Nanobody variants against a LuxR-type helix-turn-helix domain

A tryptophan dominates the site this nanobody faces: a broad aromatic side chain with a cysteine and a histidine as its neighbors, and with charged glutamate, lysine and arginine side chains close by. It belongs to an HTH luxR-type domain-containing protein from unclassified Planctomycetota, and the sequence below may be only one domain of it. Domains of this family typically bind DNA in bacterial gene regulators.

Target sequence: MVFSAKYWDYLKKCWHLTPREIQIAKLVCMGLDNSRIGKKTGISYNTVRAHLVNIFRKMGVKGKAGLILGFIEAIQKTKF

Starting binder, a 112-residue nanobody: EVQLVESGGGLVQAGGSLRLSCVASGIIVSTSRMAWYRQPPGNERDWVATIAGSITGYADSVKGRFTVSRDNAKNTLYLQMNSLEPEDTATYYCWDPYNPIWGQGTLVTVSS

Both chains were numbered sequentially as shown, so binder numbers do not follow an antibody scheme. Every structure and outcome here was computed, and none has been tested at the bench. Whether any of these designs really binds is unknown.

In the starting model, the tryptophan, target Trp15, lay under binder CDR3, where Pro97 and Tyr98 packed against it. Tyr98 also reached target Glu73, Ala74 and Lys77, while Trp95 sat on target Cys14 and Pro100 covered target Tyr10 and Lys13. CDR1 supplied Arg33, which paired its charge with target Glu73 and hydrogen-bonded to the backbone of target Met59 and Gly60. From CDR2, Thr50 held the backbone of target Lys58, and Ile55 rested on target Gly60 and Lys62. Each variant below carried two substitutions and was compared with the incumbent, which changed only when a variant was predicted to be better.

The first variant combined two neighboring CDR3 substitutions, Asn99 to Arg and Pro100 to Gln. Its interaction with the target was predicted to gain strength over the incumbent. Pro100 had packed on target Tyr10 and Lys13; Gln100 kept Tyr10, and its side chain hydrogen-bonded to that residue's backbone. Proline's side chain cannot make such a bond, which may be part of the gain. Asn99 had touched nothing steadily, and Arg99 came near target Lys77, a like charge that would not be expected to help. Arg99 and Gln100 were carried forward together.

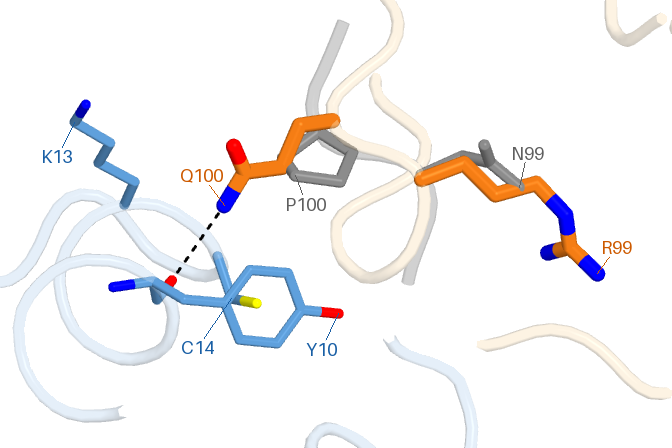
Pro100 to Gln and Asn99 to Arg near target Tyr10, Lys13 and Cys14, with the old side chains in gray, the new ones in orange and the target's residues in blue. Dashes in these pictures mark polar contacts in a single prediction; a bond that most other predictions lack is treated as absent in the text.

Tried next in CDR3 were Tyr98 to Val and Gln100 to Met; binding to the target dropped a long way, per model. Tyr98 had spread over target Trp15, Glu73, Ala74 and Lys77 and hydrogen-bonded to Glu73. Val98 kept only the packing on Lys77, along with the bond from its own backbone to target Tyr10. Met100 lost Gln100's hydrogen bond but packed on target Tyr10 and Lys13. Valine is much smaller than tyrosine, which probably explains the lost coverage at 98.

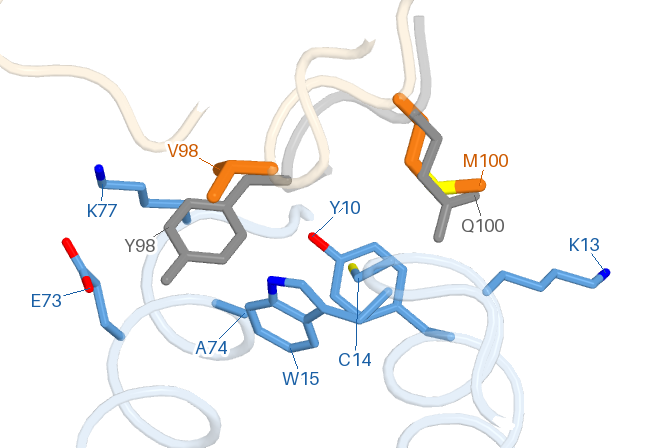
Tyr98 to Val and Gln100 to Met, drawn with target Tyr10, Lys13, Cys14, Trp15, Glu73, Ala74 and Lys77.

The variant with Arg33 to Ile in CDR1 and Tyr58 to Phe in CDR2 was predicted to bind the target far less avidly than the incumbent. Arg33 had made the salt bridge with target Glu73 and side-chain hydrogen bonds to the backbone of target Met59 and Gly60. Tyr58 had only grazed target Arg57. The model could not settle on a placement for the variant, so its new contacts cannot be read. Isoleucine has no charge to offer Glu73, a likely handicap.

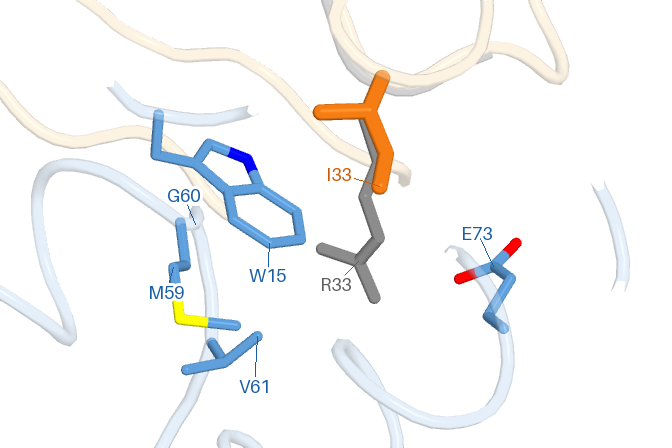
Arg33 to Ile, laid onto the earlier design's pose, beside target Trp15, Met59, Gly60, Val61 and Glu73.

Then came two CDR2 substitutions, Thr50 to Pro and Ile55 to Val. Variant versus incumbent: the variant was predicted to bind much more weakly. Thr50 had packed on target Lys58 and hydrogen-bonded to its backbone, while Ile55 had packed on target Gly60, Val61 and Lys62. No dependable arrangement of the variant emerged. Proline lacks the hydroxyl that threonine could use for its bond, which may have contributed; Ile to Val is a milder change, but its share was not isolated.

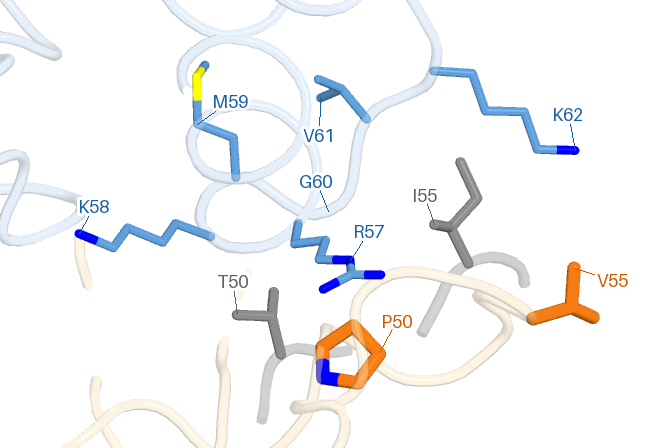
Thr50 to Pro and Ile55 to Val, with target Arg57, Lys58, Met59, Gly60, Val61 and Lys62.

Arg33 to Tyr in CDR1 was paired with Gln100 to Tyr in CDR3. The interaction made by this variant was predicted to lose a great deal of strength against the incumbent. Arg33's salt bridge with target Glu73 and Gln100's bond to the backbone of target Tyr10 were both at stake, and the model placed neither new tyrosine reliably. Tyrosine is normally uncharged, so it could not replace arginine's pairing with Glu73. How much Tyr100 added to the loss is unknown.

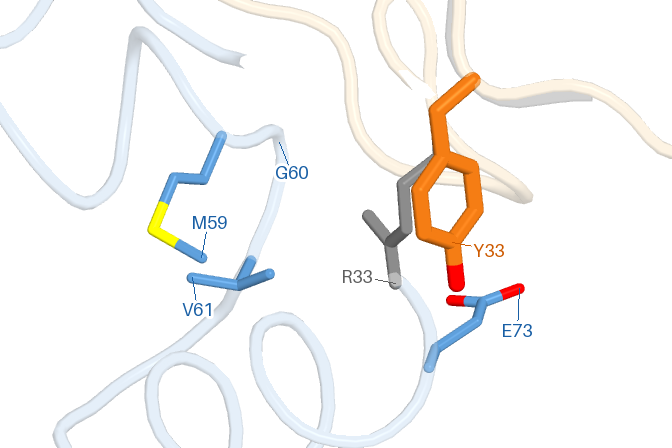
Arg33 to Tyr, laid onto the earlier design's pose, with target Met59, Gly60, Val61 and Glu73.

Tried together were Ile55 to His in CDR2 and Gln100 to Trp in CDR3; binding to the target fell sharply, per model. Ile55 had given nonpolar contact to target Gly60, Val61 and Lys62, and Gln100 had packed on target Tyr10 and bonded to its backbone. The predicted complex was too uncertain to show what took their place. Tryptophan is far bulkier than glutamine and may have been hard to accommodate, though His55 could equally have done the damage.

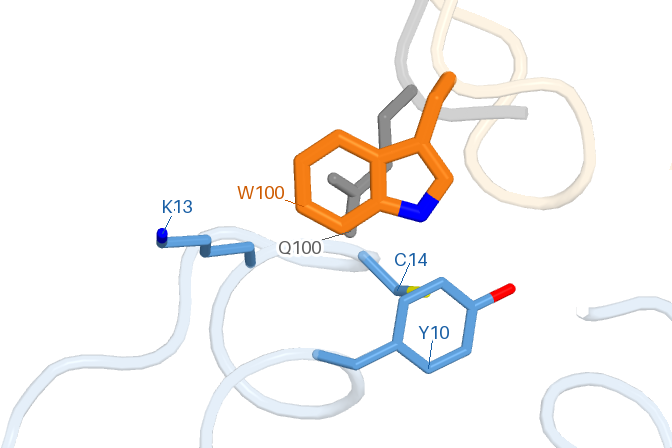
Gln100 to Trp, drawn with target Tyr10, Lys13 and Cys14.

The variant with Tyr58 to Asp in CDR2 and Tyr98 to His in CDR3 was likewise predicted to bind the target far less avidly than the incumbent. Asp58, despite a charge opposite to that of target Arg57, came no closer to it than Tyr58 had. His98 kept its backbone bond to target Tyr10 and its packing on Glu73, Ala74 and Lys77, but lost target Trp15 and the side-chain bond to Glu73. Histidine's smaller, more polar ring is a plausible reason for losing the tryptophan.

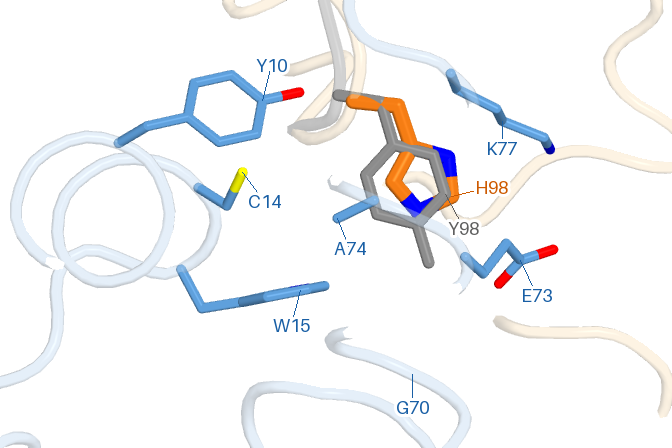
Tyr98 to His among target Tyr10, Cys14, Trp15, Gly70, Glu73, Ala74 and Lys77.

Two CDR3 substitutions followed, Pro97 to Ala and Gln100 back to the original Pro. Variant versus incumbent: the variant was predicted to bind more weakly, a plain loss rather than a collapse. Pro97 had packed on target Cys14 and Trp15, and Ala97 kept only Trp15. Pro100 still packed on target Tyr10 but gave up the side-chain hydrogen bond, as proline must. The unchanged Tyr98 also lost its packing on Trp15. The result agrees with a preference for Gln100, without separating it from the effect of Ala97.

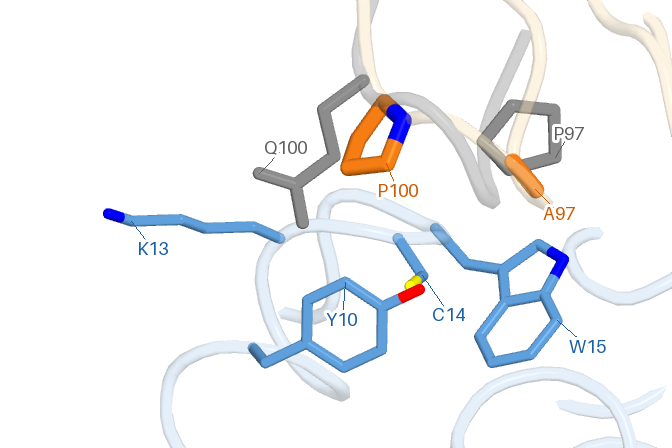
Pro97 to Ala and Gln100 to Pro, with target Tyr10, Lys13, Cys14 and Trp15.

Arg33 to Tyr returned, this time with Thr50 to Gln in CDR2. The interaction made by this variant was predicted to be far weaker than the incumbent's. Arg33 had linked target Glu73 to the Met59 and Gly60 backbone, and Thr50 had held the backbone of target Lys58. No trustworthy placement came out for either replacement. Gln50 could still hydrogen-bond in principle, but it is larger than threonine, and that extra size may have been unwelcome.

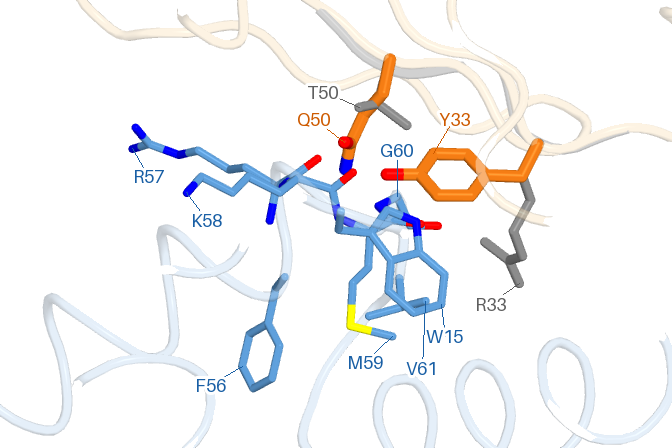
Arg33 to Tyr and Thr50 to Gln, laid onto the earlier design's pose, near target Trp15, Phe56, Arg57, Lys58, Met59, Gly60 and Val61.

Tried next were Ile55 to Thr in CDR2 and Tyr98 to Asp in CDR3; binding to the target dropped plainly, per model. Thr55 touched only target Gly60, losing Val61 and Lys62. Asp98 gained a salt bridge with target Lys77 but no longer packed on Trp15, Glu73 or Ala74. Arg33 shifted as well, exchanging its bonds to the Met59 and Gly60 backbone for one to the Gly70 backbone and packing on Trp15. A small charged side chain offers little nonpolar surface, so the new salt bridge probably did not make up for the lost packing.

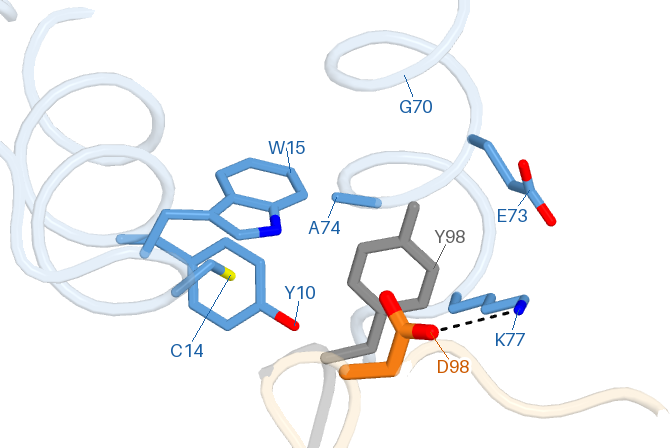
Tyr98 to Asp, with target Tyr10, Cys14, Trp15, Gly70, Glu73, Ala74 and Lys77.

The variant with Arg33 to Pro in CDR1 and Tyr98 to Asn in CDR3 was predicted to bind the target much less avidly than the incumbent. Both replaced residues had reached target Glu73, Arg33 through a salt bridge and Tyr98 through packing and a hydrogen bond. The model left the variant without a reliable position. Proline can supply neither arginine's charge nor its side-chain hydrogen bonds, so a loss at 33 seems likely, whatever Asn98 did.

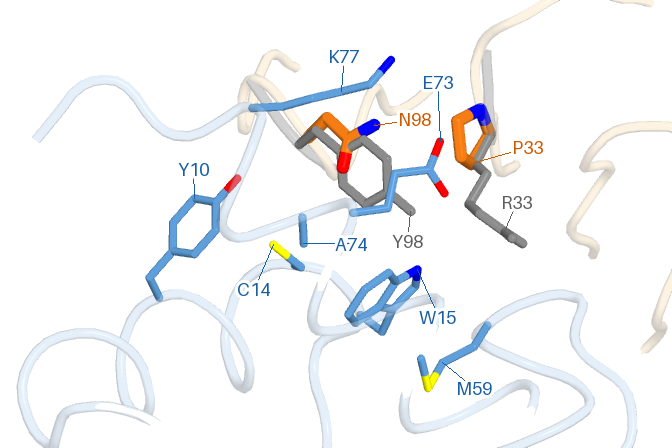
Tyr98 to Asn and Arg33 to Pro, laid onto the earlier design's pose, near target Tyr10, Cys14, Trp15, Met59, Glu73, Ala74 and Lys77.

Ile28 to Thr in CDR1 was joined with Thr56 to Ile in CDR2. Variant versus incumbent: the two were predicted to bind about equally well. Neither position had a steady contact with the target before or after, which fits the flat result. The incumbent was kept, so Ile28 and Thr56 remained.

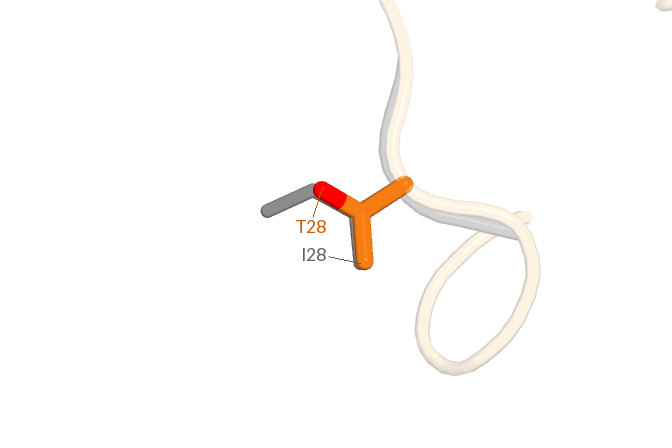
Ile28 to Thr, with no target residue close enough to be drawn.

Thr50 to His and Tyr58 to Val, both in CDR2, came next. The interaction made by this variant was predicted to lose much of its strength against the incumbent. Thr50 had packed on target Lys58 and bonded to its backbone, whereas Tyr58 had barely met target Arg57. With no settled pose, the contacts do not say why His50, itself able to hydrogen-bond, failed to serve. Its greater bulk is one possibility.

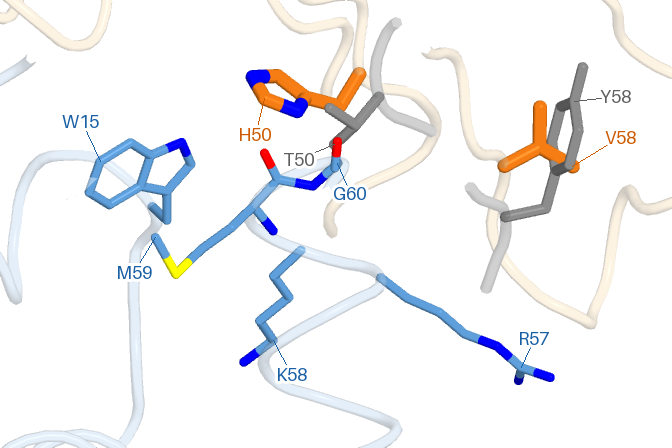
Thr50 to His and Tyr58 to Val, with target Trp15, Arg57, Lys58, Met59 and Gly60.

Tried again was Arg33 to Tyr, now alongside Ile55 to Ser in CDR2; binding to the target fell steeply, per model. The substitutions removed arginine's charge opposite target Glu73 and most of the nonpolar bulk that Ile55 had laid on target Gly60, Val61 and Lys62. The variant's placement was too unsure to read. The missing charge at 33 is the simpler suspect, but this variant alone could not separate it from Ser55.

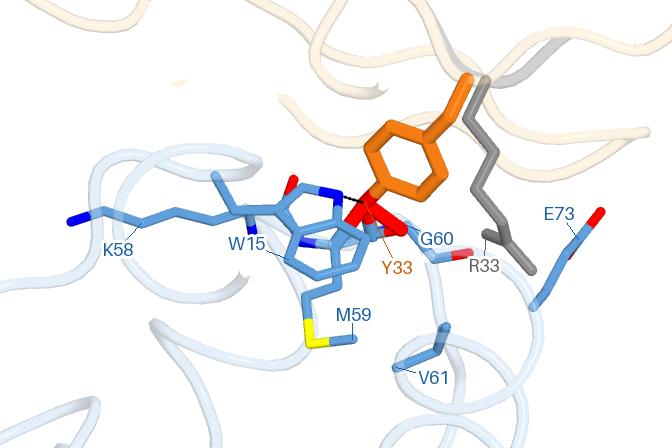
Arg33 to Tyr, drawn with target Trp15, Lys58, Met59, Gly60, Val61 and Glu73.

The variant with Arg33 to Lys in CDR1 and Tyr98 to Gly in CDR3 was predicted to bind the target far less avidly than the incumbent. Lys33 kept a positive charge, so loss of charge cannot be the explanation here. Gly98 has no side chain to cover target Trp15, Glu73, Ala74 and Lys77 as Tyr98 had, which probably mattered. No dependable contacts were available for either new residue, and whether lysine could stand in for arginine stayed open.

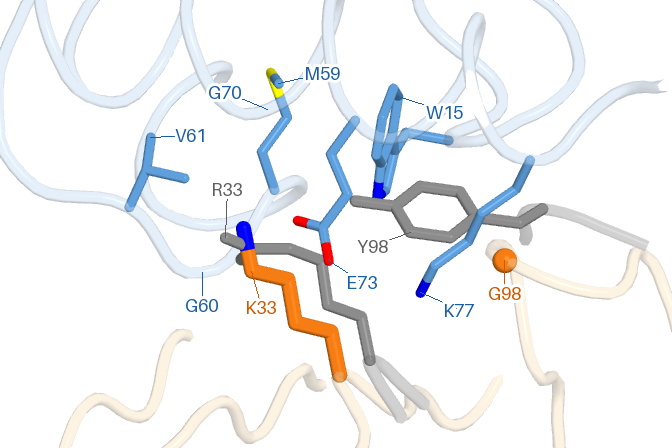
Tyr98 to Gly and Arg33 to Lys, beside target Trp15, Met59, Gly60, Val61, Gly70, Glu73 and Lys77.

Ile55 to Ser in CDR2 was then combined with Pro97 to Val in CDR3. Variant versus incumbent: they were predicted to bind about the same. Ser55 hardly met target Gly60, and Arg33 lost its bond to that residue's backbone. Val97, also nonpolar, kept Pro97's packing on target Cys14 and Trp15. Since Ser55 was tolerated here, the steep loss seen when it accompanied Tyr33 points toward Tyr33, unless Val97 was compensating. Ile55 and Pro97 stayed in the incumbent.

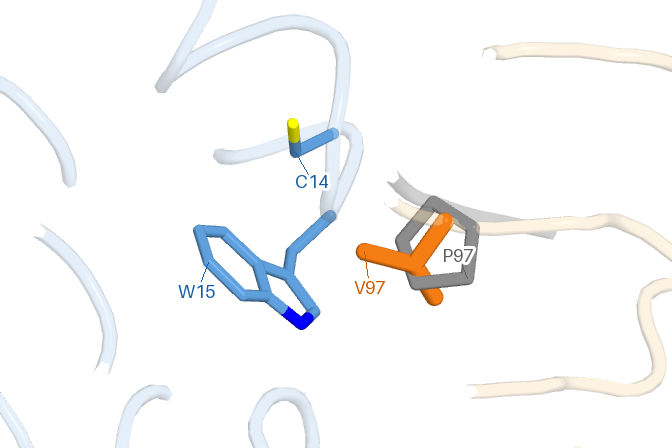
Pro97 to Val, with target Cys14 and Trp15.

Ile55 to Asn in CDR2 and Tyr98 to Phe in CDR3 made up the next variant. Its interaction with the target was predicted to gain strength over the incumbent. Asn55 hydrogen-bonded through its side chain to the backbone of target Gly60 and still packed on Lys62. Phe98 gave up the bond to target Glu73 but kept all of Tyr98's packing, on Trp15, Glu73, Ala74 and Lys77. There were costs: Arg33 lost its bond to Gly60, and Pro97 its packing on Trp15. Asn55's polar side chain may have helped by adding a bond that isoleucine could not make. Both substitutions were carried forward.

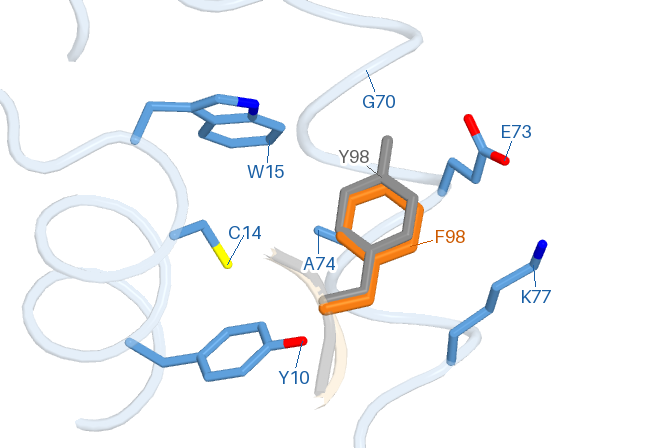
Tyr98 to Phe among target Tyr10, Cys14, Trp15, Gly70, Glu73, Ala74 and Lys77.

Tried on this new incumbent were Pro97 to Ser and Phe98 to Leu, side by side in CDR3; binding to the target rose, per model. Pro97 had been packing on target Cys14 alone, and Ser97 packed on Trp15 instead. Leu98 held on to Trp15, Glu73 and Ala74, losing only Lys77, and its backbone still bonded to target Tyr10. Leucine is nonpolar and fairly large, which probably let it keep most of the contact without an aromatic ring. Ser97 and Leu98 joined the incumbent, with their separate shares unknown.

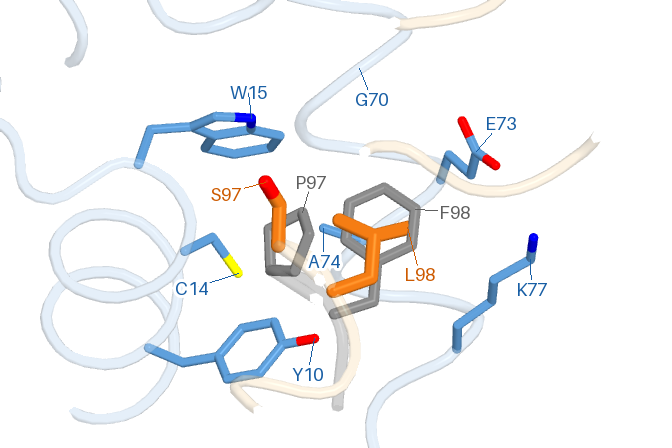
Phe98 to Leu and Pro97 to Ser, with target Tyr10, Cys14, Trp15, Gly70, Glu73, Ala74 and Lys77.

The variant with Arg33 to Asn in CDR1 and Ala52 to Pro in CDR2 was predicted to bind the target far less avidly than the incumbent. Here the new contacts could be read. Asn33 packed on target Trp15 and hydrogen-bonded to it, but lost the salt bridge with Glu73 and the bond to the Met59 backbone. Asparagine is neutral, so it could not keep the charge pairing. Pro52 made only slight contact with target Gly60, much as Ala52 had, and the unchanged Asn55 lost its bond to the Gly60 backbone.

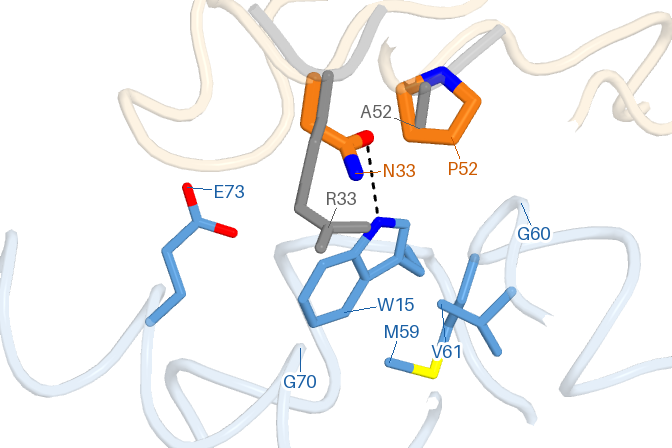
Arg33 to Asn and Ala52 to Pro, with target Trp15, Met59, Gly60, Val61, Gly70 and Glu73.

The best design overall was therefore the one carrying Asn55, Ser97, Leu98, Arg99 and Gln100, and it was predicted to bind far more strongly than the starting nanobody.

Final binder: EVQLVESGGGLVQAGGSLRLSCVASGIIVSTSRMAWYRQPPGNERDWVATIAGSNTGYADSVKGRFTVSRDNAKNTLYLQMNSLEPEDTATYYCWDSLRQIWGQGTLVTVSS

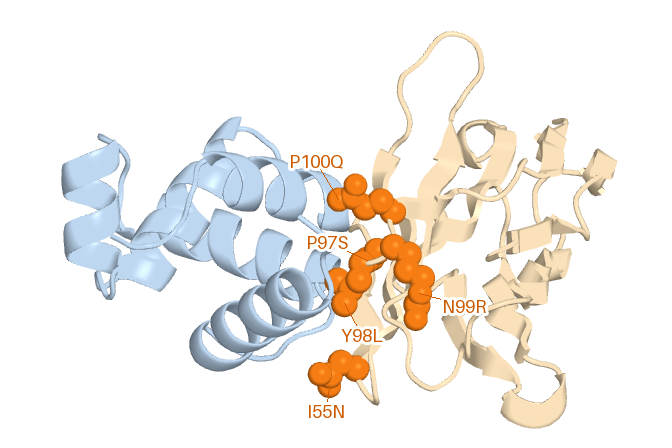
The whole final complex, with the target in pale blue, the binder in pale orange and the side chains that differ from the start as orange spheres.

What this target wants from a binder, as far as the predictions go, is a nonpolar cover over Trp15 with polar and charged anchors around it. At binder position 98 they favor a fairly large nonpolar side chain: Phe and Leu both appeared in improved variants, so neither the tyrosine hydroxyl nor an aromatic ring seems essential. Val, His, Asp, Asn and Gly all appeared in weaker ones, though always with a second substitution.

At position 33 the predictions favor keeping Arg, which pairs with target Glu73 and bonds to the Met59 backbone. Ile, Tyr, Pro, Lys and Asn each accompanied a large loss. The case against Lys is the least certain, because it was tried only with Gly98. At position 50 they favor Thr, a small side chain that holds the Lys58 backbone; Pro, Gln and His all coincided with large losses, again in pairs.

Position 100 appears to suit Gln, which can bond to the Tyr10 backbone. Pro went with a weaker variant, and Met, Tyr and Trp with much weaker ones, none of them tested alone. Position 55 looks more forgiving: Asn, which reaches the Gly60 backbone, was part of a gain, and Ser was tolerated once. Position 97 accepted Val without change and Ser within a gain, while Ala came with a loss. Arg99 arrived together with Gln100, so its own value is unknown.

The predictions therefore favor leaving Arg33 and Thr50 alone, keeping position 98 nonpolar and larger than valine, and avoiding bulky aromatic residues at 100. They offer little reason to spend effort on positions 28 and 56, which made no steady contact with the target. Testing the substitutions at 55, 97, 98, 99 and 100 one at a time would show which of them matter.